Mutations in a nanobody designed against the UPF0235 protein APZ41_010240

The starting design is a 116-residue nanobody (VHH) modelled against the UPF0235 protein APZ41_010240 from Acetobacteraceae.

Target sequence: MSGGRTLFPLAWRVVPEGLELRVRAQPKARRPGITGVVEGADGPRLRVAVSPAPEDGRATRAVVEALAEALRVPPSAITLLAGAASREKTFRIQGEAEGLAAVLEQWA

Starting nanobody: QLQLVESGGGLVQAGGSLRLSCTASGSIFAMGWFRQGPGKEREFVAVIFWSSGNTYYVDSVKGRFTISRDNAKNTLYLQMNSLKSEDTAVYYCAAKRLSNLGLQYWGKGTRVTVSS

Modelled complex:
């Protein structure tokens, strides 16, 4: 556990393989992509616009594709950890943490 | 080890203003402020991301506090306006280094007392 209240409120945290990233899927969007950071019940989440509904496996796949494109990693580097049937999802992103964080801080 | 040197705390009347600063050594990913009021847990106040300049604030200070940085001096600022008694706390500078994102570094704190 990261100690929450004594850390900067980031949508992500460093893990051994790369980062864990918390996401809010924004369904029924015309263009997929990262659109900013929103406040969730458990802290900030990266908002990711997708075309499909959030409870559908297609929505999770669309989020993975958008993240992979933005972070320049293969989709296989992104693993869903929680939230399969929810707009609030958590992913593990395999890669070099400093490089991933540098990209993500654009929306931070 | 990252060194953080805070200054600017003091006693101020409600409605007044105060400016805190914190000078850091080395490469910075993000810097920000936390505070701990009497009998309370330490809480996040504001953060600025060093490269982008993007900022976030806790809701209770939005519109009253402004976080900023001077890249040339490697210095973080917090301009605190319209101060309230609830803002009384020890304010801590905090930083994350680009070279070690898993750690968060802390200053020793500077005391702000807002009298009513």
């Amino acid at each position: 556990m990261s100690g929450g209240r004594t850390l900067f409120p980031l949508a992500w945290r460093v893990v051994p393989e790369g980062l864990e990233l918390r996401v809010r899927a924004q369904p029924k969007a015309r263009r997929p992509g990262i659109t900013g950071v929103v406040e969730g019940a458990d802290g900030p989440r990266l908002r990711v616009a997708v075309s499909p509904a959030p409870e559908d496996g297609r929505a999770t796949r669309a989020v993975v594709e958008a993240l992979a494109e933005a972070l320049r990693v293969p989709p296989s580097a992104i693993t869903l950890l929680a939230g399969a049937a929810s707009r609030e999802k958590t992913f593990r992103i395999q890669g070099e943490a400093e490089g991933l964080a540098a990209v993500l801080e654009q929306w931070a | 080890q990252l060194q953080l040197v805070e200054s600017g705390g003091g006693l101020v009347q409600a409605g007044g203003s105060l400016r805190l600063s914190c000078t850091a050594s080395g490469s910075i990913f993000a810097m920000g402020w936390f505070r701990q009021g009497p009998g309370k847990e330490r809480e996040f106040v504001a953060v600025i991301f060093w490269s982008s300049g993007n900022t976030y604030y806790v809701d209770s200070v939005k519109g009253r506090f402004t976080i900023s940085r001077d890249n040339a001096k490697n210095t973080l600022y917090l301009q605190m306006n319209s101060l309230k008694s609830e803002d009384t706390a020890v304010y801590y500078c905090a930083a994350k280094r680009l070279s070690n994102l898993g750690l968060q570094y802390w200053g020793k704190g500077t005391r702000v007392t807002v009298s009513s």

All structures and outcomes here are computed predictions, plausible but untested by experiment. Numbering is sequential along each chain and follows no antibody scheme. Every mutation is in the binder.

The nanobody sits across a loop near the target's N terminus and a helix near its C terminus. In the loop, target Phe8 is surrounded by binder Phe34, Phe44, Val47, Ala94, Lys96 and Gln104, and target Arg5 forms a salt bridge with binder Glu41. At the helix, binder Phe29 lies against target Ala101, Glu105 and the nearby strand residue Trp12. Binder Ser52 hydrogen-bonds to target Glu105, and binder Asn54 to the helix backbone. This design is the initial lead.

(1) With S51N and K96L in place, predicted binding rises. Binder Lys96 lies against target Phe8 and Leu10, whereas leucine keeps only Phe8 but removes a charge from hydrophobic surroundings, a plausible benefit. Binder Asn51, like the serine, only grazes target Glu105. Elsewhere, binder Leu101 gains target Trp12 and Val14. The mutations' contributions cannot be separated, and both enter the current lead.

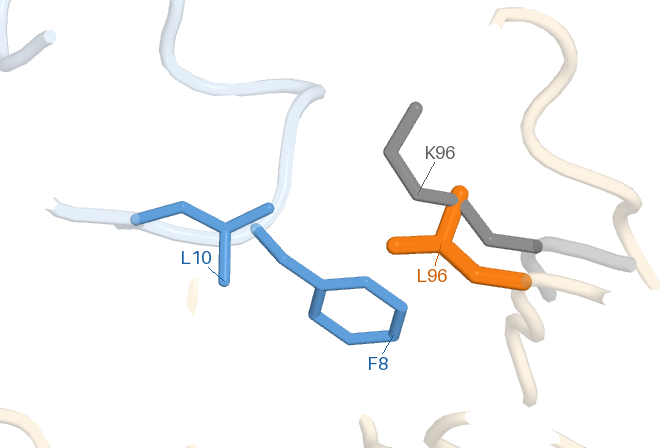
K96L beside target Phe8 and Leu10, with the old side chain gray, the new one orange and target residues blue, as in all close-ups. These views use one predicted model apiece and draw its polar contacts as dashes; the description keeps to bonds found in a majority of the models.

(2) For N51I and N54I, the model expects binding to fall. Binder Asn54 hydrogen-bonds to the backbone of target Gln106, which an isoleucine side chain cannot do; it rests against target Ala108 instead. Binder Tyr56 also turns to that alanine, leaving target Pro9 and Glu39, while binder position 51 remains peripheral. The new contacts apparently do not repay those lost, and the current lead is kept.

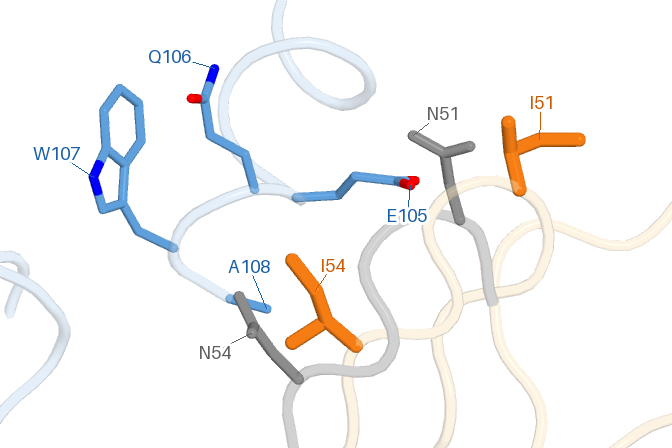
N54I and N51I with target Glu105, Gln106, Trp107 and Ala108.

(3) Under A30M and L101M, predicted binding to the target is impaired. Binder Met30 reaches target Phe8 and Leu10, where alanine hardly made contact. However, binder Met101 trades leucine's hold on target Trp12 and Val14 for Val15 and Pro16. The nanobody shifts, and its Phe44 loses target Phe8. This displacement may outweigh the added packing, and neither mutation is retained.

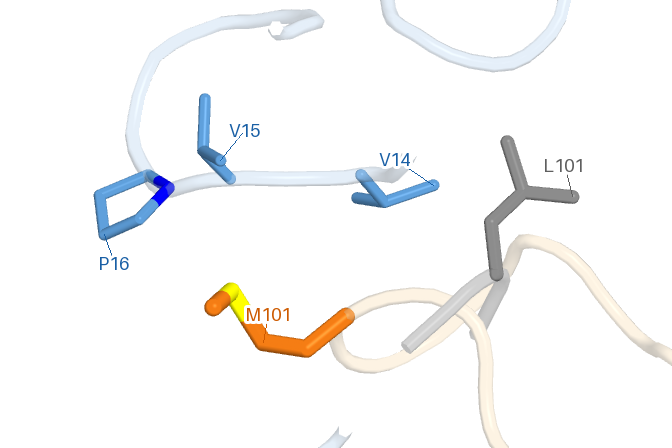
L101M near target Val14, Val15 and Pro16, with the old binder superposed on the new pose.

(4) The prediction for A30S and S99F is a large setback. Before and after, binder position 30 only brushes target Phe8, and binder position 99 target Glu98. Elsewhere, binder Ser52 loses a hydrogen bond to target Glu105, and binder Leu98 leaves target Glu98. The effect may be indirect, since contacts at the mutated sites do not explain it. The current lead stands.

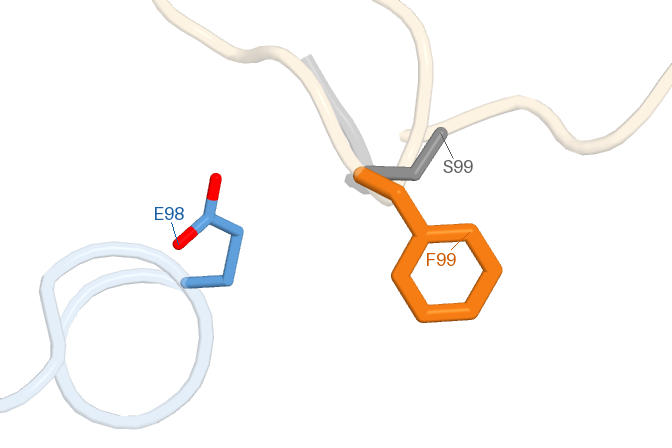
S99F beside target Glu98.

(5) If F29R and L101M are introduced, the computed verdict is severe impairment. Binder Arg29 forms a salt bridge with target Glu105 but gives up the phenyl ring's contacts with target Trp12 and Ala101. Binder Met101 keeps target Val14 and loses Trp12, and binder Ser52 loses hydrogen bonds to target Glu105. A charge pair seems a poor substitute for this packing and bonding, and the variant is dropped.

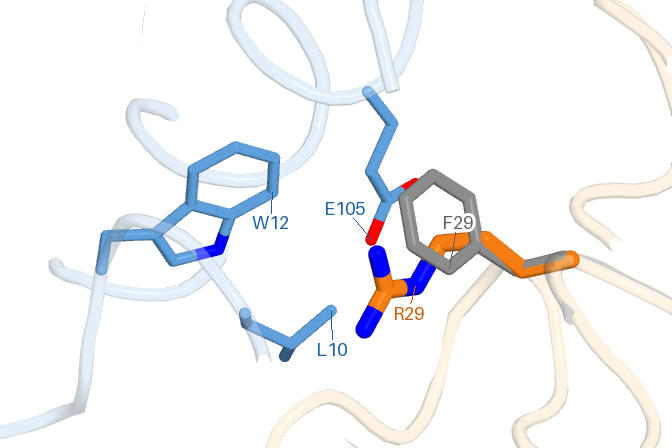
F29R near target Leu10, Trp12 and Glu105, with the old binder superposed on the new pose.

(6) With G32Q and S52Y in place, predicted binding falls sharply. In the current lead, which is retained, binder Gly32 lies at the edge of target Phe8 and binder Ser52 hydrogen-bonds to target Glu105. Both replacements are much larger and could crowd the interface, but the model cannot place this variant reliably, so its contacts are unknown.

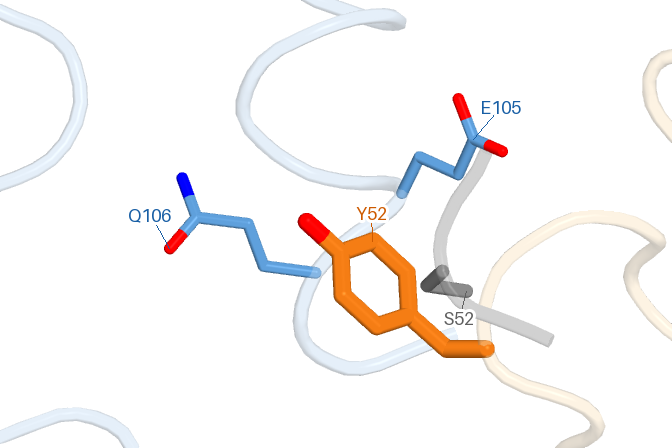
S52Y with target Glu105 and Gln106.

(7) For F29H and L101V, the model expects weaker binding. Binder His29 only skims target Trp12, Ala101 and Glu105, against which phenylalanine sits closely. Binder Val101, shorter than leucine, loses target Trp12 and scarcely reaches Val14. A more polar ring and a shorter side chain probably leave this hydrophobic patch less well covered. Neither is carried forward.

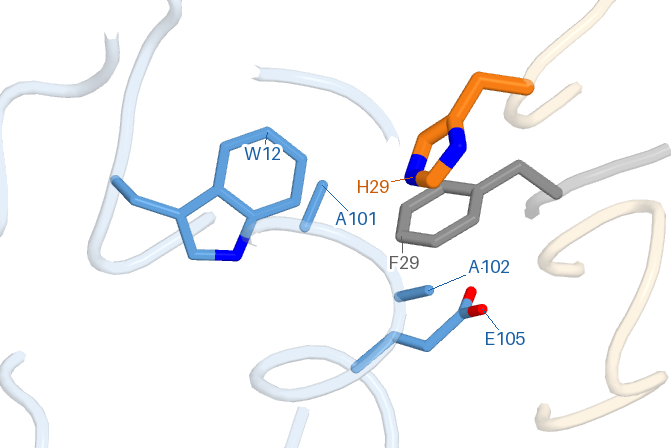
F29H with target Trp12, Ala101, Ala102 and Glu105.

(8) Modelled binding under F29W and S52K is impaired. Binder Trp29 retains target Trp12 and Glu105 but loses Ala101. Binder Lys52 forms no salt bridge with target Glu105 despite its opposite charge, and the serine's hydrogen bonds disappear, as does the bond from binder Asn54 to the target backbone. The helix end may suit a short polar residue better. The current lead is unchanged.

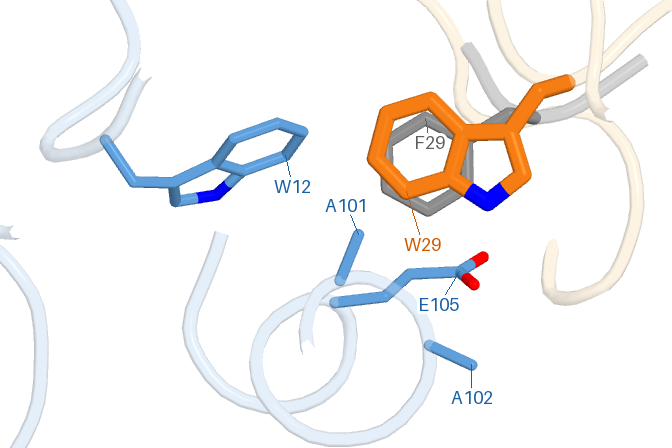
F29W with target Trp12, Ala101, Ala102 and Glu105.

(9) For F29K and N51E, the computed result is a large setback. No dependable pose emerges, so any explanation is tentative. Lysine removes the binder's aromatic ring from beside target Trp12 and Ala101, and glutamate at binder position 51 could bring a like charge near target Glu105. Both mutations are discarded.

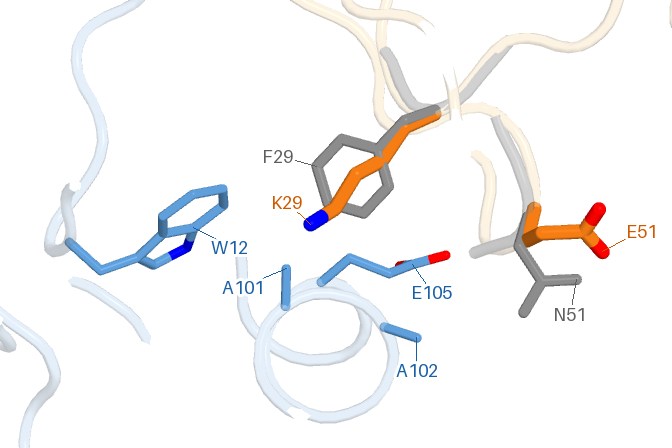
F29K and N51E near target Trp12, Ala101, Ala102 and Glu105, with the variant superposed on the earlier design's pose.

(10) If A30L and L103Q are introduced, binding is predicted to improve. Binder Leu30 settles against target Phe8, which alanine hardly reaches, while binder position 103 has no stable target contact with either side chain. Binder Asn54 gains a hydrogen bond to the backbone of target Glu105, and binder Gln104 exchanges a bond to the backbone of target Phe8 for one to Thr6. Fuller packing around the target ring is a plausible cause, though not isolated. Both mutations join the current lead.

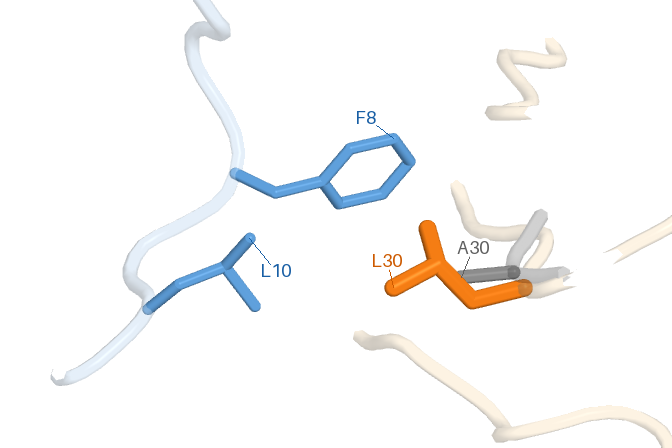
A30L with target Phe8 and Leu10.

(11) With F49V and Q104M in place, predicted binding falls. Binder Val49 keeps target Glu105 but no longer reaches Ala108. Binder Met104 still touches target Phe8 but lacks glutamine's hydrogen bonds to target Thr6 and the Leu7 backbone. Binder Ser52 and Asn54 also lose bonds to the backbone of target Glu105. Loosening at both loop and helix may explain the decline, and the variant is set aside.

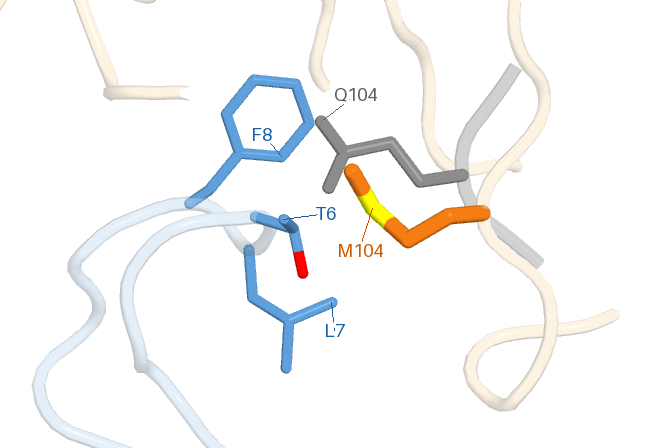
Q104M with target Thr6, Leu7 and Phe8.

(12) For F49N and Q104I, the model expects binding to hold about level. Binder Asn49 keeps target Glu105 and loses Ala108, and binder Ile104 replaces glutamine's hydrogen bonding with nonpolar contact to target Leu7 and Phe8. New hydrogen bonds from the backbone of binder Trp50 and Asn51 to target Glu105 may offset the losses. Without a clear gain, the current lead stays.

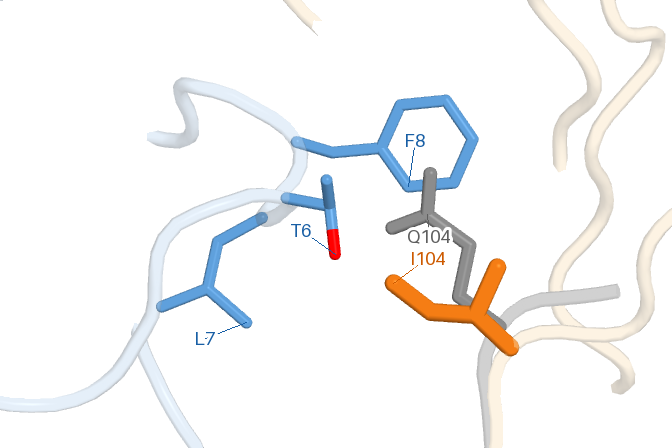
Q104I with target Thr6, Leu7 and Phe8.

(13) Predicted binding under F29D and Q104M is severely impaired. Binder Asp29 loses the ring's contacts with target Trp12, Ala101 and Glu105, and places a negative charge near target Glu98. Binder Met104 lies along target Thr6, Leu7 and Phe8 without hydrogen bonds. Variant 11 shares Q104M and suffers less, which suggests that lost packing and repulsion at the aspartate add to the damage. Neither mutation is kept.

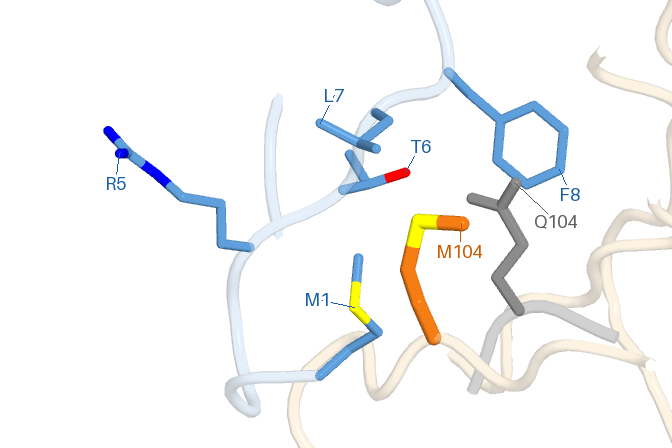
Q104M with target Met1, Arg5, Thr6, Leu7 and Phe8.

(14) The prediction for I28V and G102T is an improvement. Binder Gly102 only grazes target Gly4 and Arg5, whereas threonine supplies a side chain that meets target Val14. Binder position 28 makes no persistent target contact before or after, and binder Tyr56 gains target Pro44. Wider coverage of the strand is a likely contributor, although an indirect effect of I28V remains possible. This variant becomes the current lead.

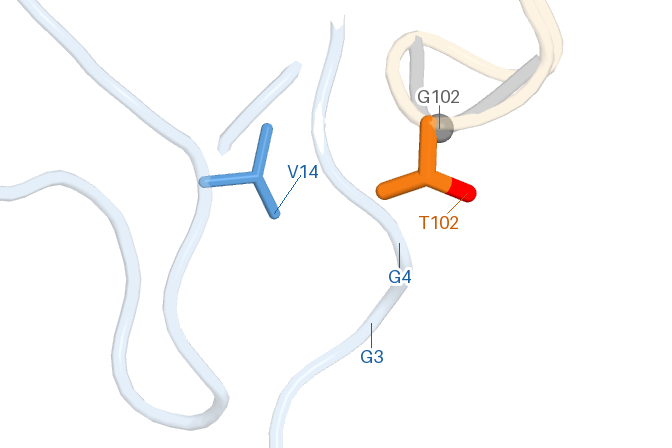
G102T with target Gly3, Gly4 and Val14.

(15) If L30F and Y56W are introduced, the model's verdict is severe impairment. Binder Phe30 touches target Phe8 and Leu10, as leucine does in the current lead, but binder Leu96 loses target Phe8, possibly through crowding. Binder Trp56 meets target Val37, abandoning tyrosine's contacts with target Pro9, Glu39 and Pro44, including the hydrogen bond to the glutamate. Either enlargement could be responsible, and both are dropped.

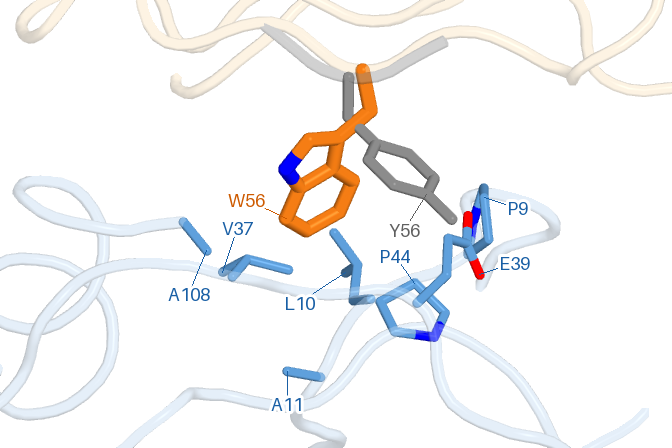
Y56W with target Pro9, Leu10, Ala11, Val37, Glu39, Pro44 and Ala108.

(16) With N54V and Y56I in place, computed binding falls. Binder Val54 lacks the amide that bonds to the backbone of target Glu105 and Gln106. Binder Ile56 touches target Ala108 in place of Pro9, Glu39 and Pro44, and has no hydroxyl to offer the glutamate. These polar target groups appear poorly served by aliphatic side chains. The current lead is retained.

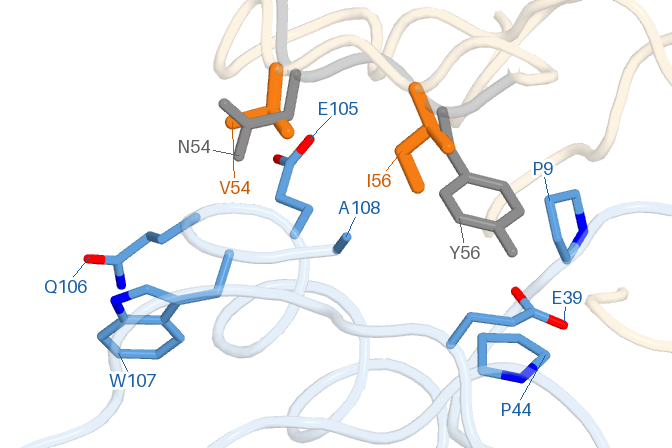
N54V and Y56I with target Pro9, Glu39, Pro44 and Glu105 through Ala108.

(17) For M31L and V47L, the model expects binding to hold roughly steady. Binder Leu31 stays at the margin of target Phe8, as methionine does, and binder Leu47 preserves valine's contact with that ring. Binder Phe49 gains target Leu10. These conservative hydrophobic exchanges seem tolerated, but are not carried forward.

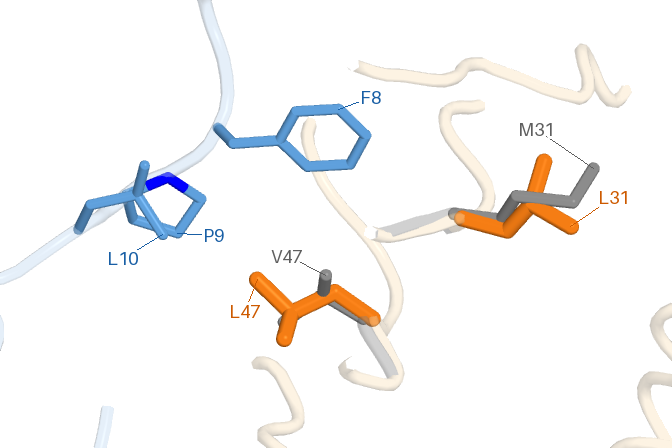
V47L and M31L with target Phe8, Pro9 and Leu10.

(18) Under L30A and L96I, modelled binding is impaired. Restoring alanine at binder position 30 removes contact with target Leu10 and nearly all contact with Phe8. Binder Ile96 keeps target Phe8 but loses Thr6. The result fits a benefit from leucine in variant 10, although the altered branching at binder position 96 may also matter. Both leucines remain in the current lead.

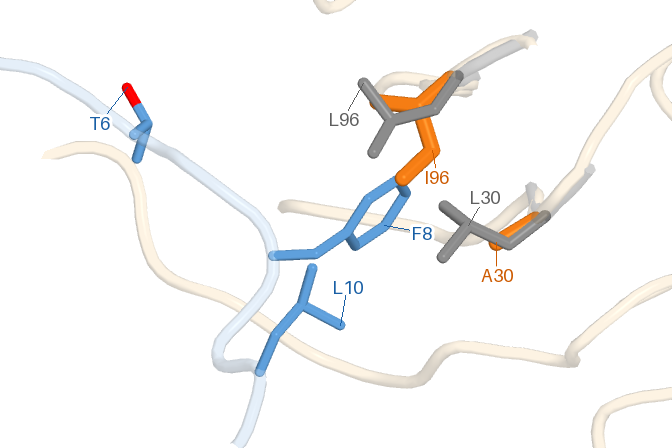
L96I and L30A with target Thr6, Phe8 and Leu10.

(19) For F49I and L101K, the predicted result is a large setback. Binder Lys101 leaves target Trp12 and Val14 for Glu98, to which its backbone hydrogen-bonds. Binder Ile49 keeps target Ala108 but loses Glu105. Binder Phe29 also loses target Ala101, and binder Ser52 loses hydrogen bonds with target Glu105. Uncovering the hydrophobic strand and loosening the helix contacts may both contribute. The variant is not adopted.

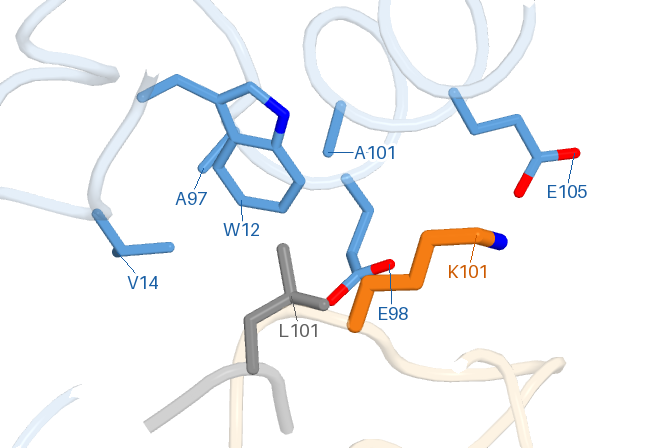
L101K with target Trp12, Val14, Ala97, Glu98, Ala101 and Glu105.

The best design overall is variant 14, which carries I28V, A30L, S51N, K96L, G102T and L103Q. It is predicted to bind far better than the starting design, and its interface is modelled with confidence.

Final nanobody: QLQLVESGGGLVQAGGSLRLSCTASGSVFLMGWFRQGPGKEREFVAVIFWNSGNTYYVDSVKGRFTISRDNAKNTLYLQMNSLKSEDTAVYYCAALRLSNLTQQYWGKGTRVTVSS

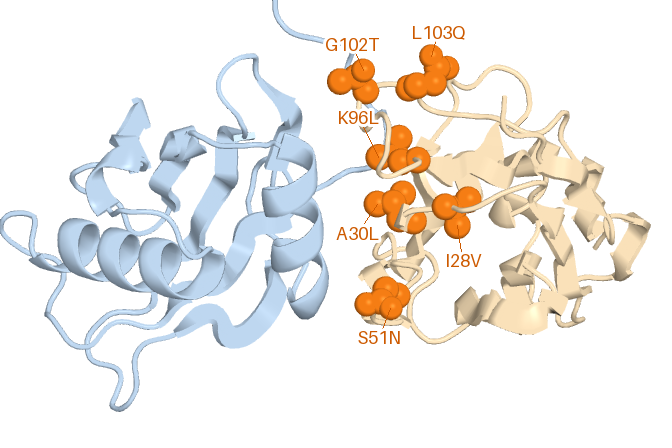
The final complex, with the target pale blue, the binder pale orange and side chains that differ from the start as orange spheres.

Because the mutations come in pairs, preferences at single positions are inferences. The predictions favor a hydrophobic enclosure for target Phe8, built from binder Phe34, Phe44, Ala94, valine or leucine at position 47, and leucines at positions 30 and 96. They also favor covering target Trp12 and Val14, with phenylalanine at binder position 29, leucine at 101 and threonine at 102.

At the end of the target helix, around Glu105 and Gln106, the model prefers short hydrogen-bonding side chains, namely binder Ser52 and Asn54. Tyrosine at binder position 56 combines contact with target Pro9 and Pro44 with a hydrogen bond to target Glu39. Binder Phe49 and Gln104 serve the target's C terminus and N-terminal loop, respectively, although asparagine and isoleucine together do about as well.

The predictions disfavor charged residues at binder positions 29 and 101, bulky replacements at 52, and aliphatic residues at 54 and 56. In these variants, a new salt bridge or a larger side chain does not make up for the close packing and hydrogen bonds lost alongside it.